# Changing an antibody Fv against a DUF6593 domain-containing protein

The starting design is an antibody Fv with heavy (HC) and light (LC) chains: VH: EVQLVESGGGVVQPGRSLRLSCAASGFTFSDHGMHWVRQAPGKGLEWVAVIWIGSDNKYYADSVKGRFTISRDNSKSTLYLQMNNLRAEDTAVYYCARNARYTRRGGIRRTYAPDYWGQGTLVTVSS VL: QSVLTQPPSVSAAPGQKVTISCSGSSSDFEYEQVSWYQQLPGTAPKLLIYDNNKRPSGIPDRFSGSKSGTSATLGITGLQTGDEADYYCGTGDYFSRREVFGGGTKLTVL

Its target is a DUF6593 domain-containing protein: MSGFDPNTDLVLRWEFDPDEMRKLNIYMTHPGSQEPLKLYYFSTFERQSTYYRWNLITGRYENAGNIEWNTLRNIRLNMGLRSLSIDSMAWKNKNNSRSRRFKALNNVEYKWRPVDADPTNLECVTVSGKKFVALYTSADQTLRVNPRGHPILDDIVVLCLVHLWRRANNFDFQLPEGAEGSSAA

Backbone model:
Amino acid sequence: MSGFDPNTDLVLRWEFDPDEMRKLNIYMTHPGSQEPLKLYYFSTFERQSTYYRWNLITGRYENAGNIEWNTLRNIRLNMGLRSLSIDSMAWKNKNNSRSRRFKALNNVEYKWRPVDADPTNLECVTVSGKKFVALYTSADQTLRVNPRGHPILDDIVVLCLVHLWRRANNFDFQLPEGAEGSSAA
Amino acid sequence: EVQLVESGGGVVQPGRSLRLSCAASGFTFSDHGMHWVRQAPGKGLEWVAVIWIGSDNKYYADSVKGRFTISRDNSKSTLYLQMNNLRAEDTAVYYCARNARYTRRGGIRRTYAPDYWGQGTLVTVSS
Amino acid sequence: QSVLTQPPSVSAAPGQKVTISCSGSSSDFEYEQVSWYQQLPGTAPKLLIYDNNKRPSGIPDRFSGSKSGTSATLGITGLQTGDEADYYCGTGDYFSRREVFGGGTKLTVL
Repeated sequence: MSGFDPNTDLVLRWEFDPDEMRKLNIYMTHPGSQEPLKLYYFSTFERQSTYYRWNLITGRYENAGNIEWNTLRNIRLNMGLRSLSIDSMAWKNKNNSRSRRFKALNNVEYKWRPVDADPTNLECVTVSGKKFVALYTSADQTLRVNPRGHPILDDIVVLCLVHLWRRANNFDFQLPEGAEGSSAA
Repeated sequence: EVQLVESGGGVVQPGRSLRLSCAASGFTFSDHGMHWVRQAPGKGLEWVAVIWIGSDNKYYADSVKGRFTISRDNSKSTLYLQMNNLRAEDTAVYYCARNARYTRRGGIRRTYAPDYWGQGTLVTVSS
Repeated sequence: QSVLTQPPSVSAAPGQKVTISCSGSSSDFEYEQVSWYQQLPGTAPKLLIYDNNKRPSGIPDRFSGSKSGTSATLGITGLQTGDEADYYCGTGDYFSRREVFGGGTKLTVL
């Protein structure tokens, strides 16, 4: 996306549907603007999501890709011209691993992991050198993306959603019982 | 205390319509998804429909899709089921059930379980 | 959509223990949360177990739930004549946002 400041982090506020977290709007904030830009939105019905991205040049939303939620472990991502199947069971076969790797558009490997100090938060880092790429902060539902992550923004956004959704379904990155949850009476 | 009271059941002919109501009290109705579940005489439980917190979030069993409409009025704490083109196989006791409250904080897990049930209302579809 | 299979009936004597199984046909069942419901004769169903193994307030601890692989199990110890009922398992489908019930198991206390 042309138009991002190459020297500052991108700050994205996530707004989930109250019933379906795979139905959401993602707003970009600009300095000095009172009207945040809806950079992404996701439409979801059952096992299919389509995500749309604002094109800053044309001033229109584009169908940027889709997500096929085949099973909790098998999720297919179609981002632009790329297809990627997520098989989290293969990623979980390593005992004690709290990291989930992916190869982004640029053929570089990154990984998502819970933040040790607060595992409600997720961070994306490079596999080589563990350089910061993005941080999702659960308390304010904000994704902060370092300029290093700007060229692979779709990968970062879509995979963050997949990991948060799978966490919410007790599949991966599980939080301790009672943390930020509700219970049946 | 949580209470759910169904009404509107009765005897109707095939092809006719019927509207069920469920009056809810003892909890914040707008915070909960609500289900209809039916049980034919001598048979097991069959889930019929759910309406979640957002009024657009309605889901139906295949056996009733296109004929039944679930709705809610949060100002009256009331759940409805509009049943059109009724068939003999729709004969059942219809239960209203509350789903456990969602949490949205941190994206952590949600419980999808009907936790409180009404006593049911009988619908008989007979020629 | 997932099909939940339960034995049609089980029986045991007072004071014994009994288990009731529930197996799911979908590959997602292994990761779904299972609930259990008790329906005493002539009454509405009552939630007995949620989230595989948790009891709502007021449910005695002789009722227990577990889940392993493609199977969920309701356990009842110290069986009483008042436990004679139909028992249903259920799951919510996170993708389709629907609920499904097993066919039910009739427990007879002899």

All structures and outcomes here are model predictions, not experimental results. Numbering is sequential along each chain, and residues without HC or LC belong to the target.

Initially, CDR-H2 gathers around target D19, while CDR-H3 reaches R167–N170 and L175–S182. CDR-L1 forms salt bridges with R47 and R73, and in CDR-L3, LC F95 lies among E46, R47, W69, T71, L72 and W165.

## HC N57R/LC F95Y

Q: Is predicted binding tighter, looser or the same with HC N57R/LC F95Y?

A: Much looser. In the baseline, HC N57 hydrogen-bonds to D17 and D19, and LC F95 is closely surrounded. Larger side chains may crowd either site, but this design cannot be placed reliably, and neither change can be blamed alone.

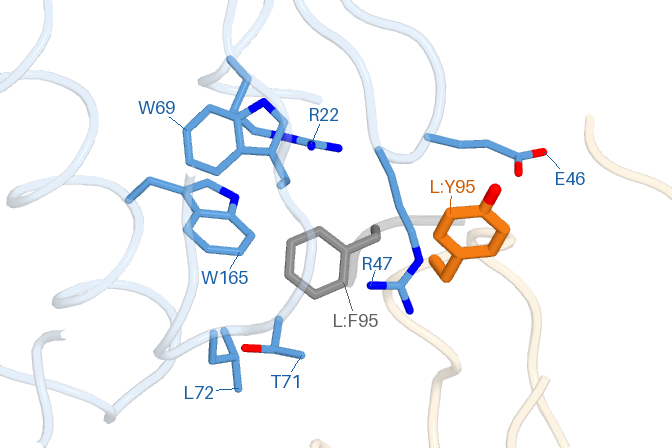
LC F95Y overlaid on the earlier pose near R47, W69 and W165, with the old side chain gray, the new orange and target residues blue. Here and below, any dashes link polar atoms that lie close in one sampled model; the discussion ignores those that don't recur across predictions.

## HC G107V

Q: Does HC G107V improve predicted binding?

A: Yes, and it becomes the baseline. This CDR-H3 glycine only grazes the target, whereas valine rests against T120 and L175. The pose shifts: HC I108 gains F16 and M21, while HC G106 loses its backbone bond to R167. Added nonpolar contact and a less flexible loop plausibly help.

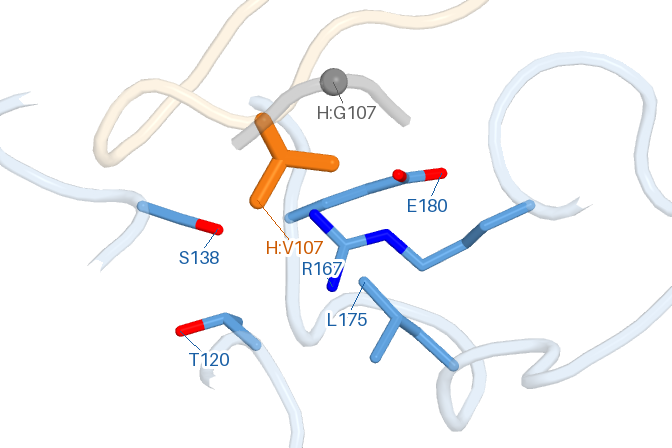
HC G107V with target T120, R167 and L175.

## HC I53H

Q: With HC I53H, would the binder be expected to hold on more firmly?

A: No, less firmly. In CDR-H2, isoleucine now lies against P18. Histidine keeps the backbone bond to D19 and adds another hydrogen bond there, but leaves P18. The nonpolar contact with proline may be worth more.

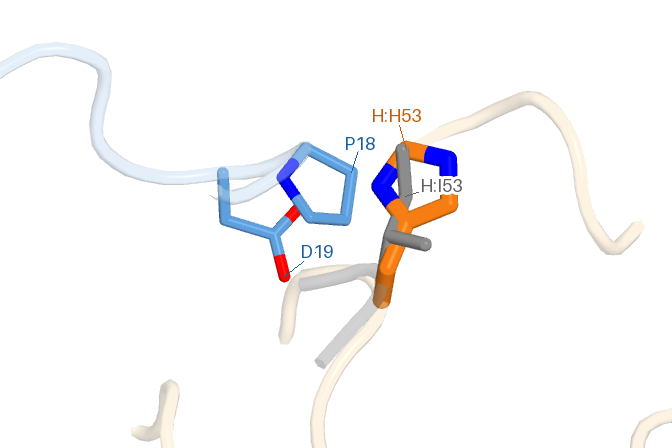
HC I53H with target P18 and D19.

## HC V107F

Q: Is the modelled interaction likely to be reinforced by HC V107F?

A: No, likely undermined. Phenylalanine keeps L175 but loses T120. The pose moves, separating HC I108 from M21 and breaking the salt bridge from HC R105 to D118. The ring seems too bulky here.

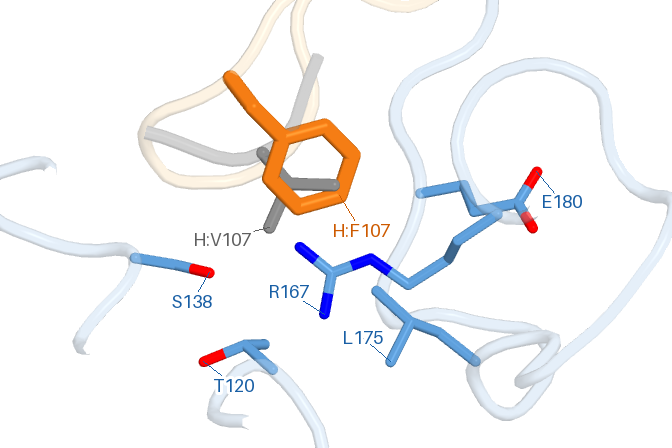
HC V107F with target T120 and L175.

## HC G54N/LC Y31D

Q: Does HC G54N/LC Y31D tend to improve or spoil predicted binding?

A: It improves it greatly, and both changes join the baseline. In CDR-L1, tyrosine contacts T71, L72, R73 and F171. Aspartate covers less surface but forms a salt bridge with R73 and a hydrogen bond to the L72 backbone. HC N54 keeps glycine's backbone bond to D19, while HC W52 eases away from that residue. The charge pairing is a plausible cause, though neither change is tested alone.

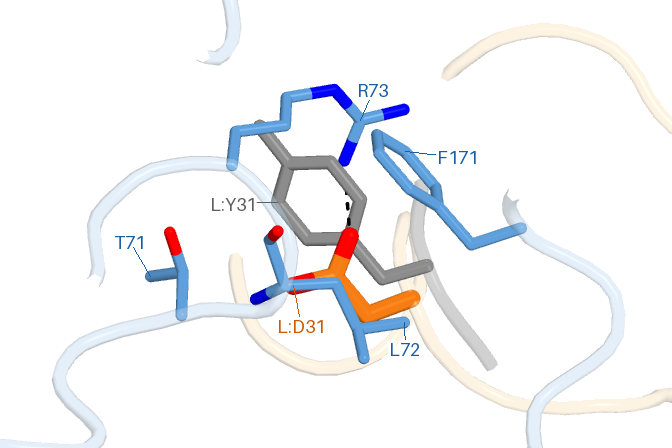
LC Y31D with target T71, L72, R73 and F171.

## HC I53Y

Q: What is the predicted verdict on HC I53Y: tighter, looser or the same?

A: Much looser. Tyrosine retains the P18 contact and the backbone bond to D19, and also leans on D19. Elsewhere, LC D31 loses its bond to L72. The ring may disturb the overall fit, but the contacts do not explain so large a drop.

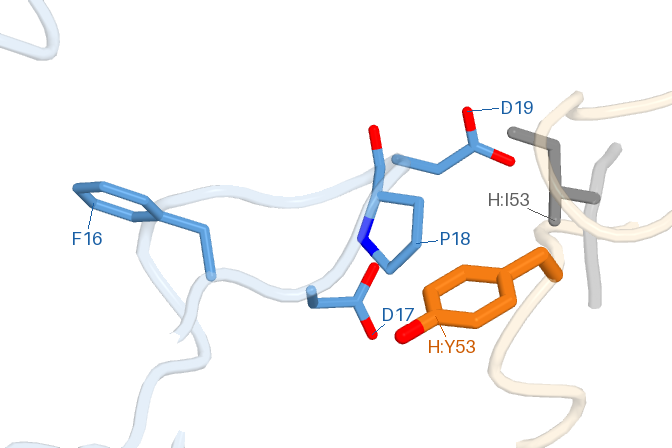
HC I53Y with target F16 through D19.

## HC R109E

Q: Does HC R109E improve computed binding?

A: No, it makes it far worse. This CDR-H3 arginine forms a salt bridge with E180. Glutamate loses it and merely brushes A168 and L175, probably because like charges repel.

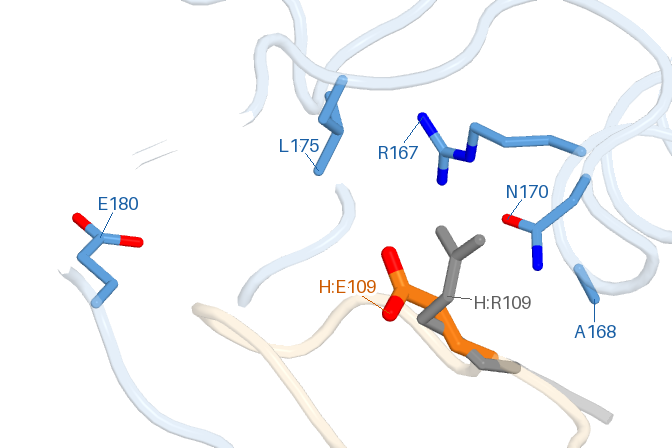
HC R109E with target A168, L175 and E180.

## HC G106R/LC F95G

Q: Would HC G106R/LC F95G give a firmer predicted hold?

A: No, a far weaker one, with no dependable pose. Glycine removes the LC ring that meets R22, E46, R47 and W69. Arginine adds bulk where HC G106 skims S138, A139 and Q141. Either change could be responsible.

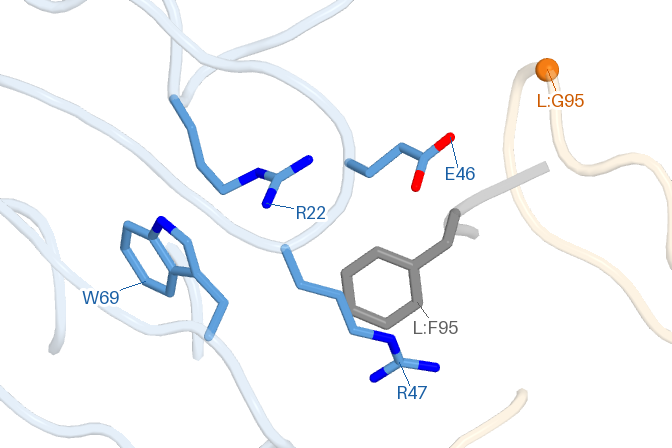
LC F95G overlaid on the earlier pose near R22, E46, R47 and W69.

## HC I108P

Q: Is HC I108P likely to reinforce the modelled interaction?

A: No, it likely undermines it. Isoleucine sits against hydrophobic F16 and M21, while proline leaves both and scarcely reaches A168. HC R105 also loses its bonds to D118 and A139, suggesting that proline reshapes CDR-H3.

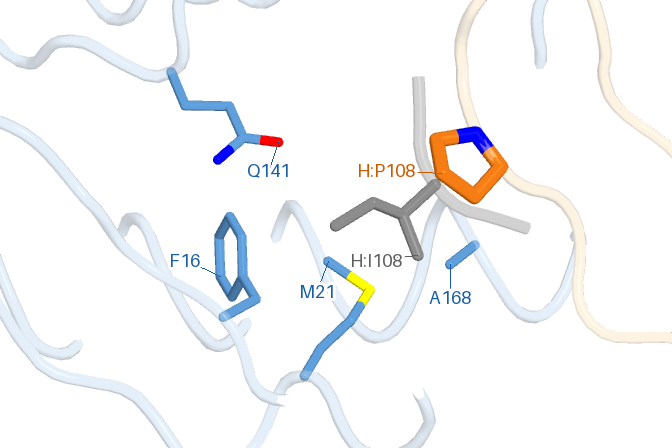
HC I108P with target F16, M21 and A168.

## HC W52N

Q: Does HC W52N tend to improve or spoil computed binding?

A: It spoils it badly. The baseline tryptophan hardly meets D19. Asparagine makes closer contact, yet HC N54 and HC N57 lose their hydrogen bonds to D19, and HC D56 approaches the similarly charged D17. Tryptophan may support the shape of CDR-H2.

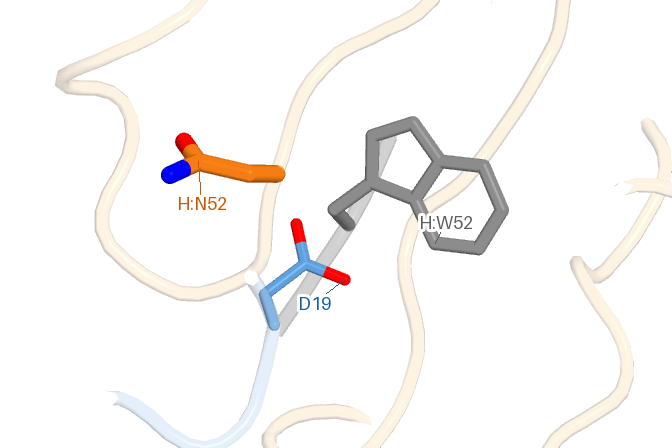
HC W52N with target D19.

## HC G106D

Q: Tighter, looser or the same: what is predicted for HC G106D?

A: Looser. Unlike glycine, aspartate presses against T120 and S138 and forms a salt bridge with R167. However, the pose shifts and HC R105 loses its bonds to D118 and A139, which apparently outweighs the gain.

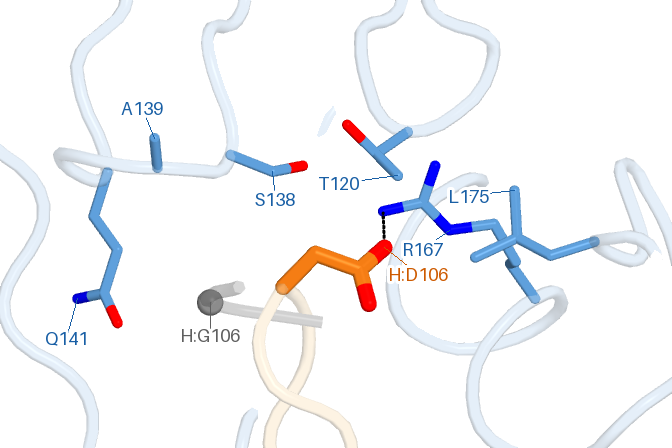
HC G106D with target T120, S138 and R167.

## HC R104Q/HC I108V

Q: Does HC R104Q/HC I108V improve predicted binding?

A: No, it makes it worse. Arginine runs along E180–S182 and hydrogen-bonds to S182, whereas glutamine contacts only A179. Valine, one carbon smaller than isoleucine, loses F16 and M21. Both shorter side chains may lack reach, but their effects cannot be separated.

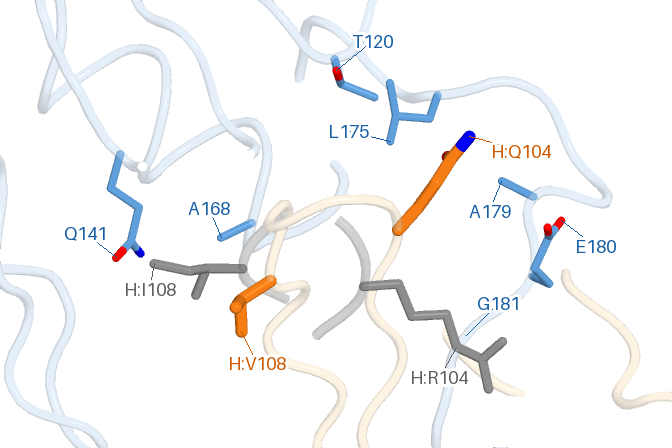
HC R104Q/HC I108V with target A168, A179, E180 and G181.

## HC Y102N

Q: With HC Y102N, would the modelled binder hold on more firmly?

A: No, much less firmly. Neither residue makes much contact from this CDR-H3 position, so direct interactions do not explain it. The bonds from HC R105 to D118 and LC D31 to L72 disappear, hinting that tyrosine helps position the loops.

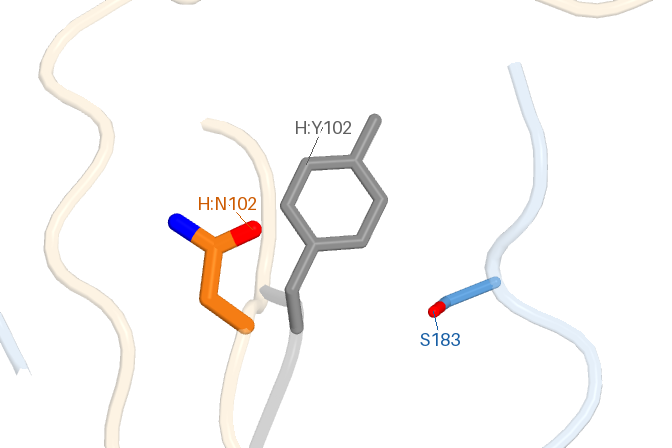
HC Y102N with target S183.

## LC F95L

Q: Is LC F95L expected to reinforce the interaction?

A: No, it is expected to undermine it severely. Phenylalanine spans R22, E46, R47 and W69, while leucine contacts just R47 and W165. Hydrophobicity alone seems insufficient where a flat ring can lie against arginine and tryptophan.

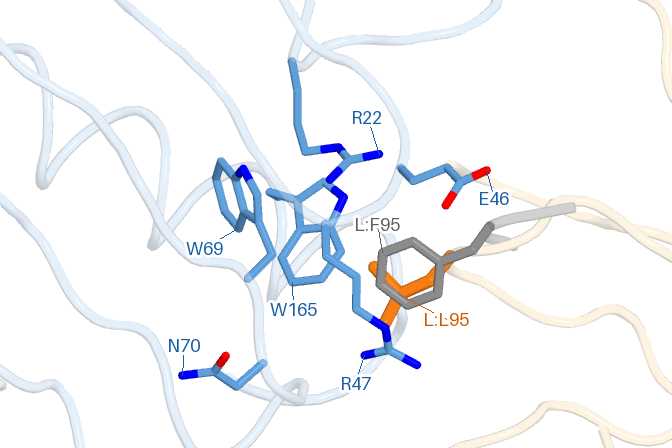
LC F95L with target R22, E46, R47, W69 and W165.

## LC Y94H

Q: Does LC Y94H tend to improve or spoil predicted binding?

A: It tends to spoil it. This CDR-L3 tyrosine rests on W165. Histidine keeps that contact, adds L72 and hydrogen-bonds to N169, so the contacts leave the decline unexplained.

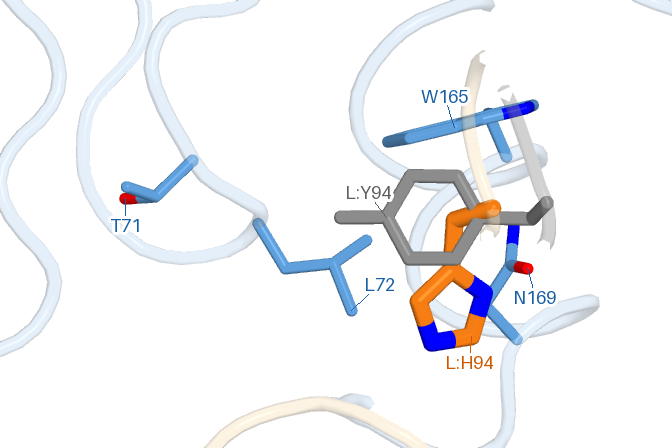
LC Y94H with target L72, W165 and N169.

## HC Y102N/HC R109T

Q: Is computed binding tighter, looser or the same with HC Y102N/HC R109T?

A: Much looser. Threonine gives up the E180 salt bridge, and in the shifted pose asparagine only grazes P18 and D19. HC R105 loses its bonds to D118 and A139. Since HC Y102N is very costly alone, threonine's share is uncertain.

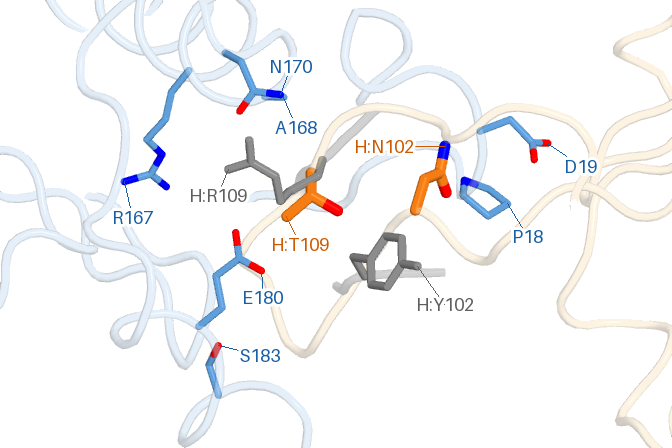
HC Y102N/HC R109T with target P18, D19, A168 and E180.

## The resulting design

The best design carries HC G54N/HC G107V/LC Y31D. Its interface is confidently modelled, and it is predicted to bind far better than the start.

Its sequence is: VH: EVQLVESGGGVVQPGRSLRLSCAASGFTFSDHGMHWVRQAPGKGLEWVAVIWINSDNKYYADSVKGRFTISRDNSKSTLYLQMNNLRAEDTAVYYCARNARYTRRGVIRRTYAPDYWGQGTLVTVSS VL: QSVLTQPPSVSAAPGQKVTISCSGSSSDFEDEQVSWYQQLPGTAPKLLIYDNNKRPSGIPDRFSGSKSGTSATLGITGLQTGDEADYYCGTGDYFSRREVFGGGTKLTVL

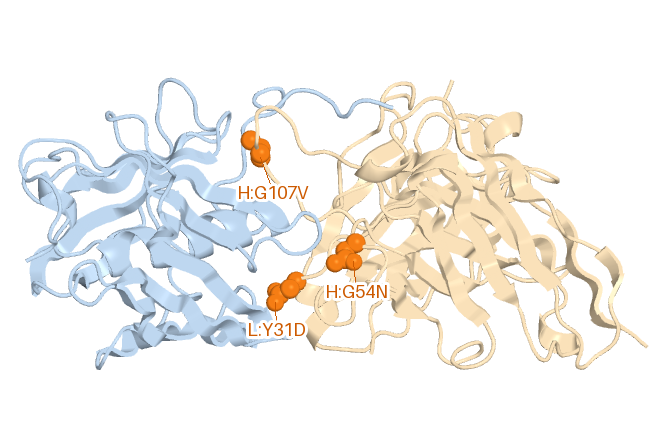
The final complex, with the target pale blue, the binder pale orange and side chains that differ from the start as orange spheres.

## What this target wants

In CDR-H3, the predictions favor branched hydrophobic residues: HC V107 against T120 and L175, and HC I108 against F16 and M21. Arginines flank them, with HC R105 pairing with D118, HC R109 pairing with E180, and HC R104 lying along E180–S182.

In CDR-H2, they favor HC I53 on P18 amid hydrogen bonds to D19. On the light chain, they favor phenylalanine at LC 95 and tyrosine at LC 94. Acidic LC D28 and LC D31 complement R47 and R73, although the benefit of LC D31 is seen only alongside HC N54.

The predictions discourage aromatic rings at HC 53 and HC 107, acids at HC 106 and HC 109, and proline at HC 108. They also favor keeping HC W52 and HC Y102 despite their scant target contact. A new local bond is no assurance of better predicted binding, particularly when neighboring residues lose theirs.